# Mutating a nanobody against bacterial thioredoxin

The target was a bacterial thioredoxin, a small protein that reduces disulfide bonds in other proteins.

Target sequence: MATTFTDQNFKEETQTGNVVIDMYADWCGPCKMMAPIYDELAAKHEGKVKMGKLNVDENNQTPEMFGVTGIPTIVFLKDGQPVGQVVGFQSKDALEGKLKEYFGV

Starting nanobody: QVQLQESGGGLVQAGGSLRLSCAVSGIIGVPDYTYWYRQAPGKQRELVAIILSDGSTYYADSAKGRFTISRDNTKNTVYLQMDNLKPEDTAVYYCNAFDGGREYWGQGTQVTVSS

Predicted complex (target, then binder):
């Protein structure tokens, strides 16, 4: 299940391990269409990768930290450090490929 | 300069069909993805369908089984085939492209489905 990230919990929740953040908004059609794909992958990789989501309309500090200018944006962190970022709708295969590339899973 | 040009809208009776076209220019190759939104009067816009550069397609529940998105790479044109149209499909349909982290909008084409 995808974790809910906010400006308040982001630092504590993302300091260690393999973390993925889906930055989205409720008005974003491609974000909504990607959500079931993202949720499936979050369940599949539970215990190995912490996959969570952050609503950019409710949380504006974290997207600014990563220079997010378009949504959806998916940020990949390893032990608190950015290792990659993709912008726009991603297929299941594309997301799996990034998880394998960055995290070996 | 990227341009998207929709065409194919119009008035059609319920149960009928229309094919919308979206001609894309100003992008080298195919966009990362191309998609159709629609917006009915007084309603929020809703995504209808997406086609990715690799040809994969995704549909909103409201479009599944009735609408088909496709692309002709030789014309750099994306289509939305709309079958079994219903009055609730009445909306302005917008073609959009996403490429290189940027989103581009078409001007929209009106589809009106009469009972």
């Amino acid at each position: 299940m995808a974790t809910t990230f906010t400006d308040q919990n982001f630092k504590e929740e993302t300091q260690t391990g393999n973390v993925v953040i889906d930055m989205y908004a409720d008005w974003c059609g491609p974000c909504k269409m990607m959500a079931p794909i993202y949720d499936e992958l979050a369940a599949k990789h539970e215990g190995k990768v912490k996959m969570g989501k952050l609503n950019v309309d409710e949380n504006n500090q974290t997207p600014e930290m990563f220079g997010v200018t378009g949504i959806p944006t998916i940020v990949f962190l390893k032990d608190g450090q950015p290792v990659g970022q993709v912008v726009g709708f991603q297929s299941k295969d594309a997301l799996e490929g990034k998880l394998k590339e960055y995290f070996g899973v | 300069q990227v341009q998207l040009q929709e065409s194919g809208g119009g008035l059609v009776q319920a149960g009928g069909s229309l094919r919308l076209s979206c001609a894309v220019s100003g992008i080298i190759g195919v966009p990362d993805y191309t998609y159709w939104y629609r917006q009915a009067p007084g309603k929020q816009r809703e995504l209808v369908a997406i086609i990715l550069s690799d040809g994969s397609t995704y549909y909103a529940d409201s479009a599944k089984g009735r609408f088909t998105i496709s692309r002709d790479n030789t014309k750099n044109t994306v289509y939305l085939q709309m079958d079994n149209l219903k009055p609730e499909d009445t909306a302005v349909y917008y073609c959009n492209a996403f490429d290189g982290g940027r989103e581009y909008w078409g001007q929209g084409t009106q589809v009106t489905v009469s009972s």

The site combined a helix carrying the target's G29, P30 and M33 with a strand and loop running through V87, G88 and F89. The nanobody approached it with all three CDR loops and part of its framework. Numbering is sequential along each chain rather than by an antibody scheme.

All structures and binding outcomes here were predicted by a computer model, and none was measured. Each design added mutations to the working design, the best nanobody so far, and was compared with it.

## CDR1 and CDR2 around the target's F89

The first design combined T34D in CDR1 with Y58F in CDR2. T34 had no steady contact with thioredoxin, while Y58 lay against the target's M33 and F89. Our model suggested that the pair greatly enhanced recognition, and this became the working design. D34 also stayed clear of the target, whereas F58 kept the old contacts and reached its I37 and S91. Losing the hydroxyl may have suited this largely nonpolar patch, but the gain could not be assigned to either mutation.

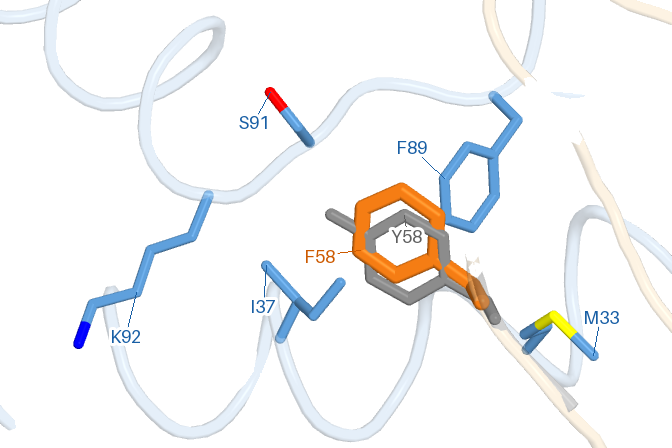
Y58F, with the old side chain in gray, the new one in orange and the target's M33, I37, F89 and S91 in blue. Here and below, any dashes link polar atoms that lie close in one sampled model; a bond that most other predictions lack is treated as absent in the text.

Next came Y33F with L52I. Y33 rested on the target's P30, G88 and F89 and hydrogen-bonded to the F89 backbone, while L52 also leaned on F89. The pair was predicted to weaken binding severely. The model could not place the nanobody reliably. Phenylalanine lacks tyrosine's hydrogen-bonding hydroxyl, and isoleucine branches closer to the backbone than leucine, so either change could have spoiled the fit.

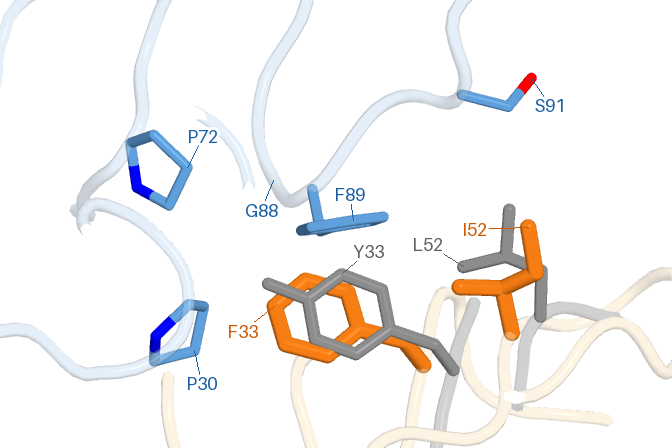
Y33F and L52I beside the target's P30, G88 and F89.

Y33Q then replaced the same tyrosine on its own, exchanging the ring over the target's P30, G88 and F89 for an amide. The model rated it as likely beneficial for binding, and it joined the working design. Q33 touched G88 and hydrogen-bonded to the target's backbone at V87 as well as F89. An amide can both donate and accept hydrogen bonds, which probably suited this exposed stretch of main chain.

The neighbors shifted too. The nanobody's Y35 gained packing and a backbone hydrogen bond with the target's F89. Its Y37 gave up a hydrogen bond and packing at G29 to settle on P30, which its I50 no longer touched.

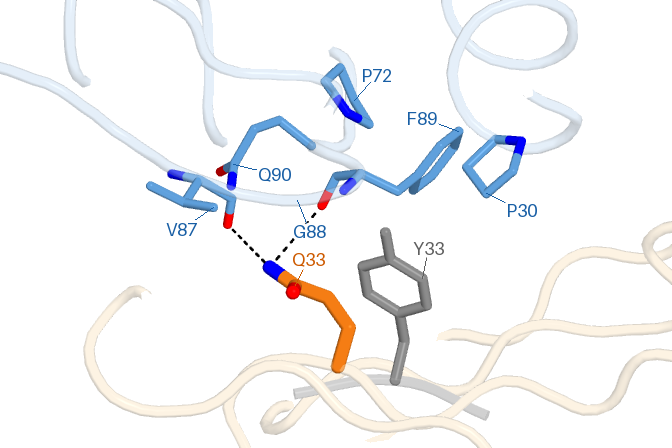
Y33Q beside the target's P30, V87, G88 and F89.

## CDR3 and the contacts from strand to helix

G101V added a branched side chain in CDR3, where glycine only grazed the target's T69 and V87. By the model's estimate, it probably impaired binding badly. V101 found no stable partner. The nanobody's Q33 packed on the target's F89 but lost its bond to V87, and Y35 let go of F89. Glycine may have allowed a loop shape that supported these CDR1 contacts.

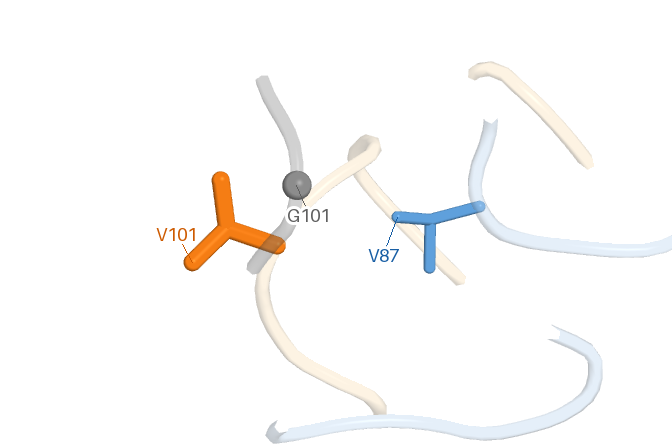
G101V near the target's V87.

Another design paired Q33F with T57I. Q33 bonded to the target's V87 and F89 backbone, while T57 in CDR2 had no lasting contact. Our model suggested that the pair greatly hindered recognition. No dependable arrangement of the complex emerged. A phenyl ring could not replace the amide's hydrogen bonds, a plausible cause, although T57I may have contributed.

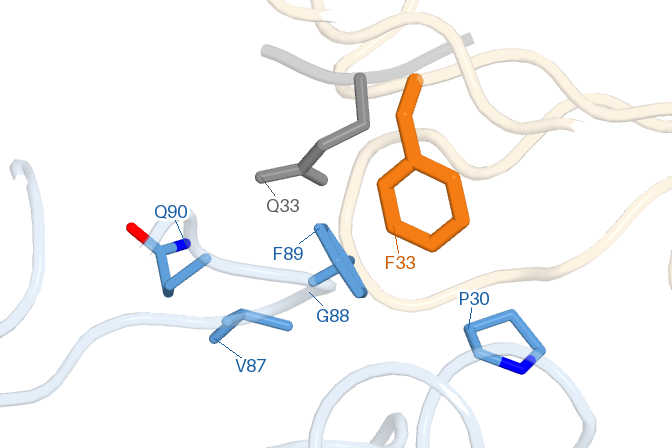
Q33F beside the target's V87, G88 and F89.

I50P and F58Y changed CDR2 residues that both lay against the target's M33 and F89. Together they weakened predicted binding sharply. P50 kept M33 but lost F89, while Y58 kept both and added I37. Proline was the likelier culprit, since it has less reach than isoleucine and can distort a strand, but it was not tested alone.

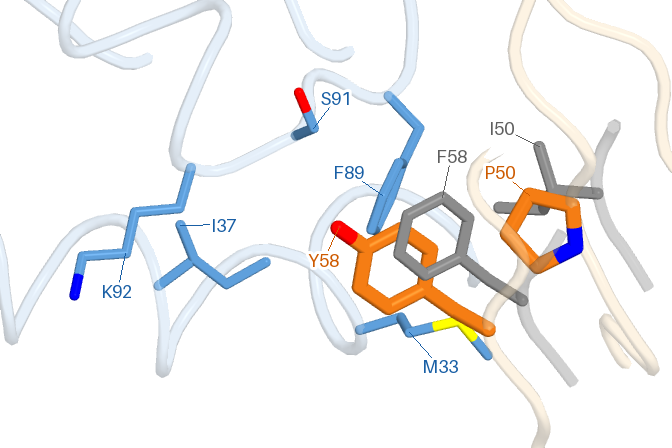
I50P and F58Y with the target's M33, I37 and F89.

Y35R put arginine in place of the CDR1 tyrosine that bridged the target's P30 and F89 and bonded to the F89 backbone. The model judged it likely to be highly detrimental to binding. The nanobody's position became uncertain. Arginine can donate hydrogen bonds, but a flexible, charged chain was probably a poor substitute for a ring between nonpolar residues.

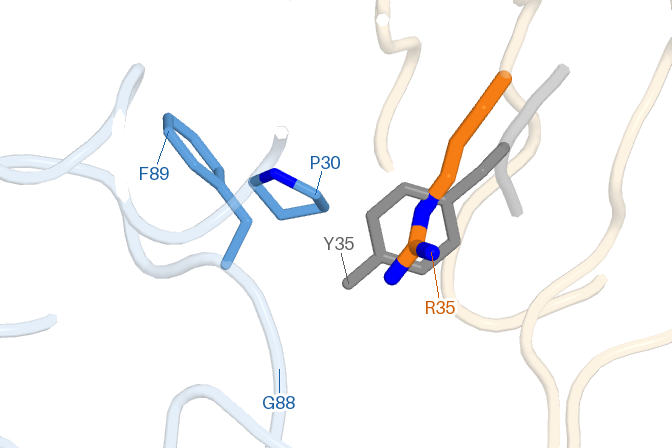
Y35R beside the target's P30, G88 and F89.

Y59F and G101T altered residues at the margins, where Y59 brushed the target's M33 and G101 its T69 and V87. In the model, the pair probably impaired binding by a wide margin. F59 and T101 remained peripheral, and the nanobody's F58 reached the target's S91. As with valine at 101, Q33 packed on F89 but lost its V87 bond, and Y35 released F89. The repeated pattern pointed toward the loss of glycine.

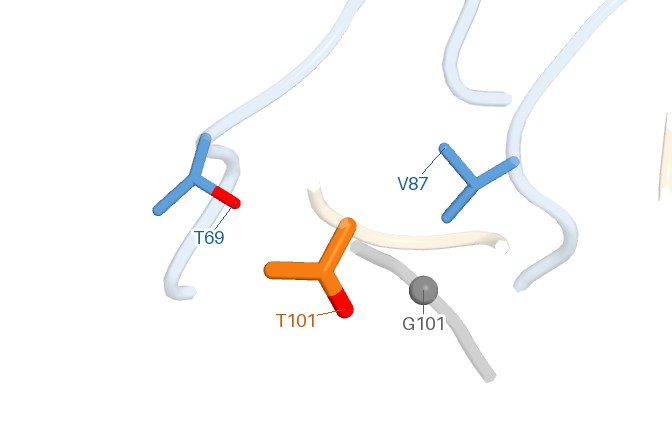
G101T near the target's T69 and V87.

Q33G removed the amide that bonded to the target's V87 and F89, while F58W enlarged the ring lying on M33 and F89. Our model suggested that this strongly hindered recognition. It found no trustworthy binding position. Missing hydrogen bonds, crowding by tryptophan or both could have been responsible.

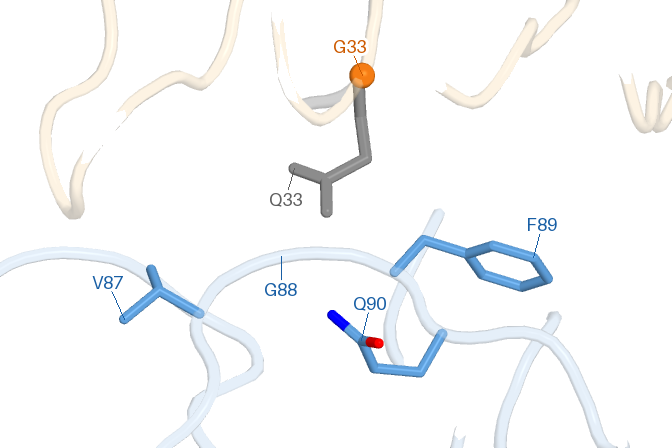
Q33G, laid onto the earlier design's pose, with the target's V87, G88 and F89.

Y35F removed only the hydroxyl from the tyrosine that touched the target's P30 and bonded to its F89 backbone. This was computed to weaken binding drastically. The complex could no longer be modelled with confidence. Because the ring remained, the result implied that the hydroxyl mattered, most likely through that hydrogen bond.

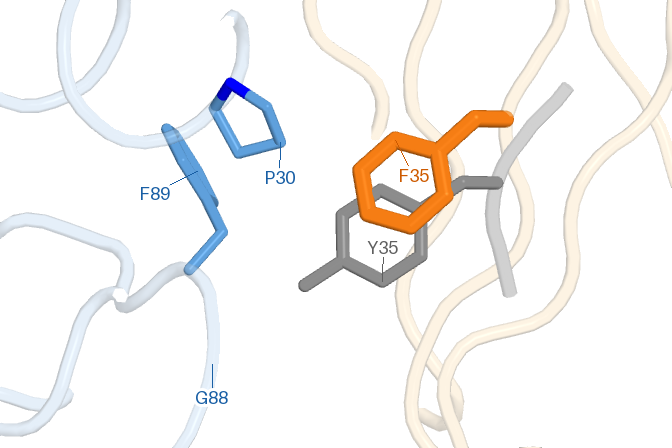
Y35F beside the target's P30, G88 and F89.

## The flanks of the interface and CDR1 between them

F58P and F98Y changed rings on either side of the site. F58 lay on the target's M33 and F89, and F98 in CDR3 covered its G70, V87 and G88. The pair was predicted to be very detrimental to binding. P58 retained its partners. Y98 kept V87 and hydrogen-bonded to the target's I71 backbone, but left G70 and G88. The new bond may not have repaid the lost packing, or proline may have strained CDR2.

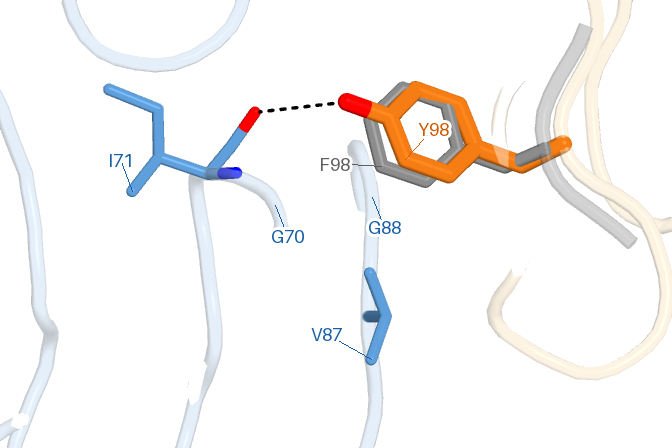
F98Y with the target's G70, I71, V87 and G88.

Q33Y restored the original tyrosine in place of the amide bonded to the target's V87 and F89. It came with D99H, at a CDR3 position with no steady target contact. According to the model, the pair probably impaired binding. H99 gained no partner, and Y33 regained P30 while losing the V87 bond. The nanobody's Y35, Y37 and I50 returned to their earlier contacts, suggesting that the benefit of glutamine had been undone.

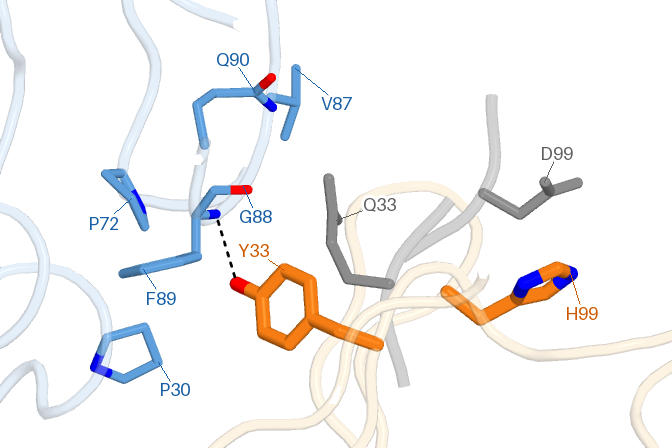
Q33Y and D99H, with the target's P30, V87, G88 and F89.

G101L placed leucine where glycine skimmed the target's T69 and V87. Our model suggested that it severely hindered recognition. No reliable complex was obtained. Leucine lacks the beta branch of valine and threonine, so the shared problem seemed to be giving up glycine's backbone freedom.

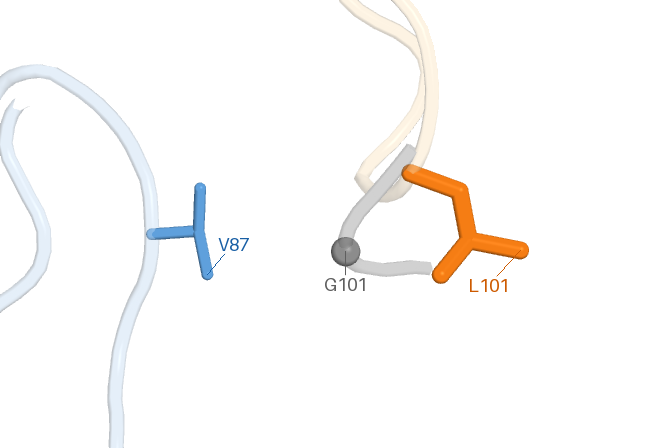
G101L near the target's V87.

F98L kept a hydrophobic residue over the target's G70, V87 and G88 but removed the ring. It greatly weakened predicted binding. L98 touched only V87. The nanobody's Q33 lost its V87 bond while packing on F89, and Y35 lost its F89 packing. Glycines leave the backbone exposed, and a flat ring probably covered that surface better than a branched chain.

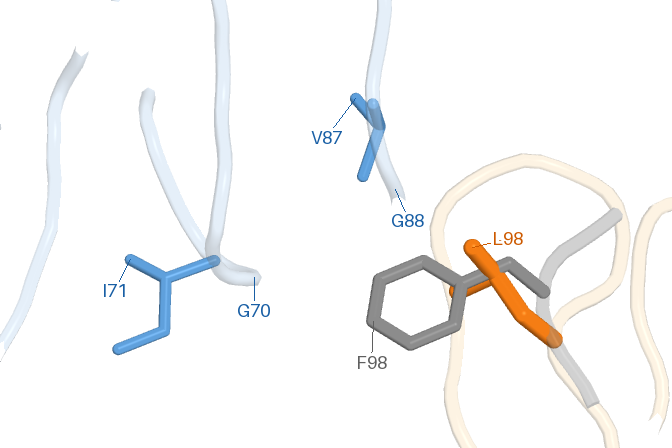
F98L with the target's G70, I71, V87 and G88.

F58Y and D99H were then combined. F58 rested on the target's M33 and F89, while D99 had no regular partner there. The model rated the pair as likely beneficial for binding, and both mutations entered the working design. Y58 kept the same partners and H99 made no steady contact, so the contacts did not explain the gain. Each mutation had appeared in a poorer design, a reminder that a combination's result need not describe its parts.

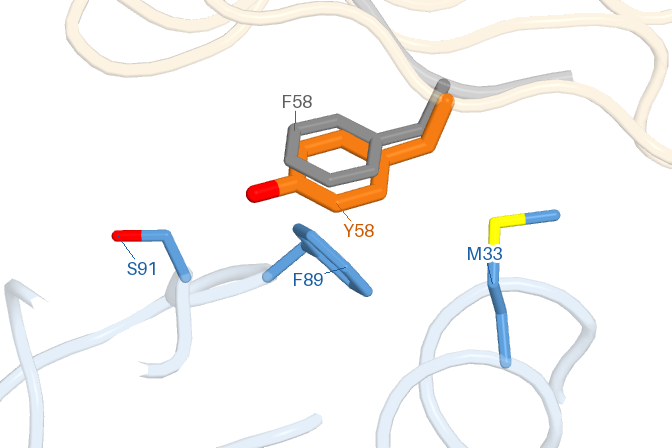
F58Y beside the target's M33, F89 and S91.

Q33I and F98S replaced the amide bonded to the target's V87 and F89 and the ring covering its G70, V87 and G88. In the prediction, they probably impaired binding heavily. I33 packed on G88 and F89 without hydrogen bonding, S98 scarcely reached V87, and the nanobody's Y35 lost its F89 packing. Polar and nonpolar contacts were lost together, and both losses plausibly mattered.

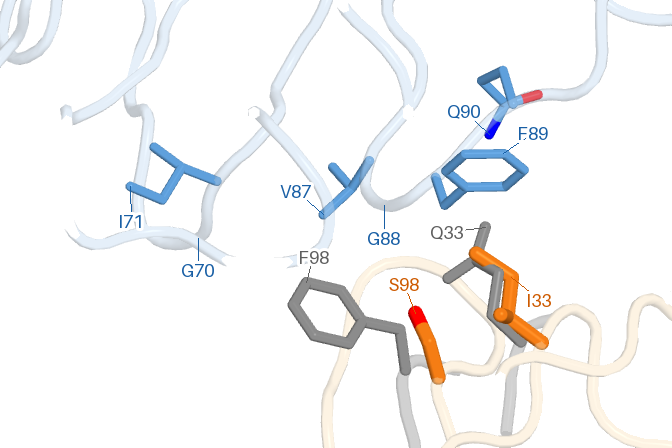
Q33I and F98S with the target's G70, V87, G88 and F89.

Y35F returned alongside Y58I. Y35 spanned the target's P30 and F89 and bonded to the backbone, while Y58 lay on M33 and F89. Our model suggested that the pair greatly hindered recognition. The nanobody had no convincing placement. Y35F had already done this alone, so little could be inferred about isoleucine at 58.

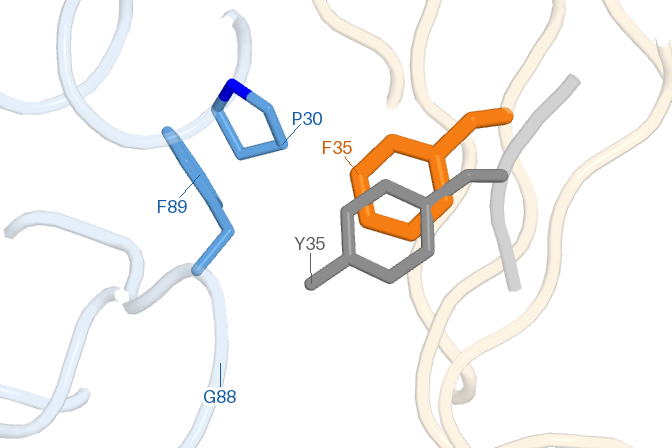
Y35F with the target's P30, G88 and F89.

Y58Q took the ring off the target's M33 and F89, and G101F added one where glycine lightly touched T69 and V87. The pair was predicted to weaken binding. Q58 kept its partners, and F101 packed on the target's Q85 and V87. The loss was smaller than with other substitutions at 101, perhaps because this packing partly offset the loss of glycine, though Y58Q clouded the comparison.

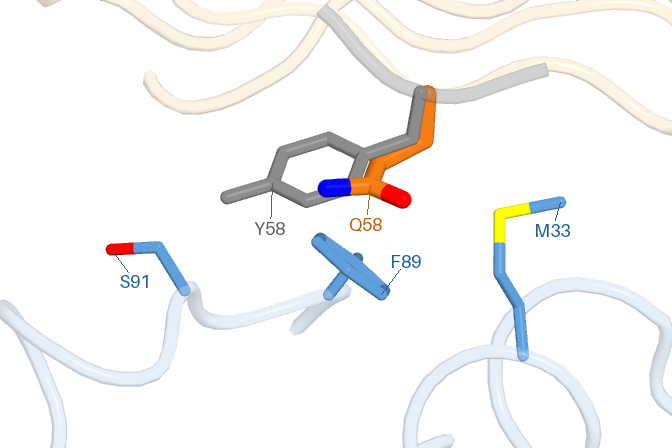
Y58Q beside the target's M33, F89 and S91.

I50F enlarged the side chain against the target's M33 and F89, while F98Q made the residue over G70, V87 and G88 polar. The model found the pair likely to be strongly detrimental to binding. It could not settle on a credible complex. Crowding at 50 and the missing ring at 98 were both possible causes.

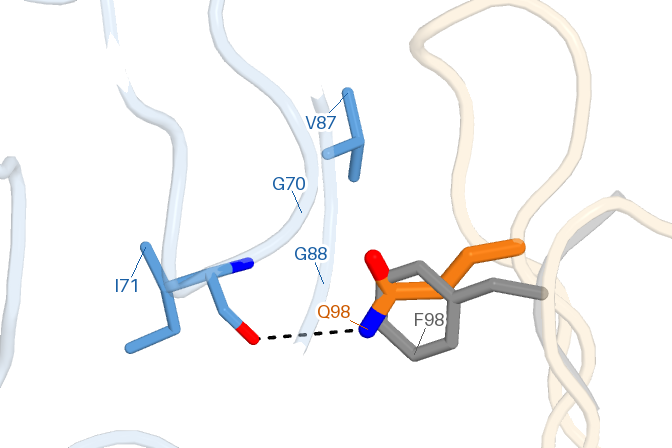
F98Q with the target's G70, I71, V87 and G88.

## The whole interface

The best design carried Y33Q, T34D and D99H, with position 58 back at its original tyrosine. Its interface was modelled confidently, and its predicted binding was far better than that of the starting nanobody.

Final nanobody: QVQLQESGGGLVQAGGSLRLSCAVSGIIGVPDQDYWYRQAPGKQRELVAIILSDGSTYYADSAKGRFTISRDNTKNTVYLQMDNLKPEDTAVYYCNAFHGGREYWGQGTQVTVSS

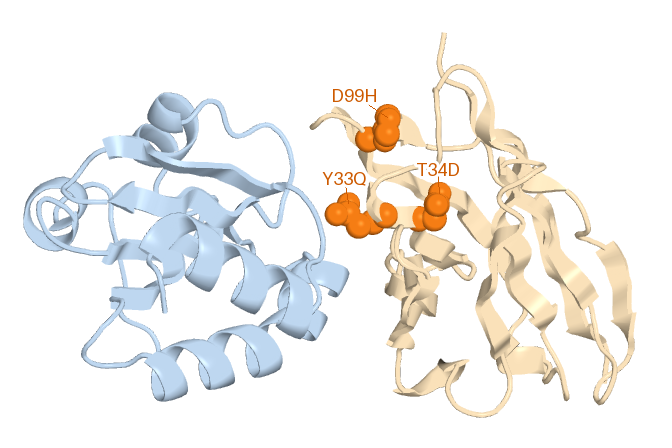
The final complex, with thioredoxin in pale blue, the nanobody in pale orange and the side chains that differ from the start as orange spheres.

Against this thioredoxin, the predictions favored hydrogen bonds to the target's backbone at V87 and F89, surrounded by nonpolar packing. On the nanobody, that meant glutamine at 33, tyrosine with its hydroxyl at 35, and phenylalanine at 98 to cover the target's G70, V87 and G88. The nanobody's I50, L52 and a tyrosine or phenylalanine at 58 packed around the target's F89 and M33, while framework residues Y37 and L47, never mutated, met the helix at P30. D34 and H99 made no steady target contact, and neither was tested alone.

The predictions argued against replacing Y35, removing the ring at 98 or giving position 101 a side chain, even though its glycine hardly touched the target. Less certainly, because these mutations came in pairs, they also disfavored a nonpolar residue at 33, proline at 50 or 58, and extra bulk at 50.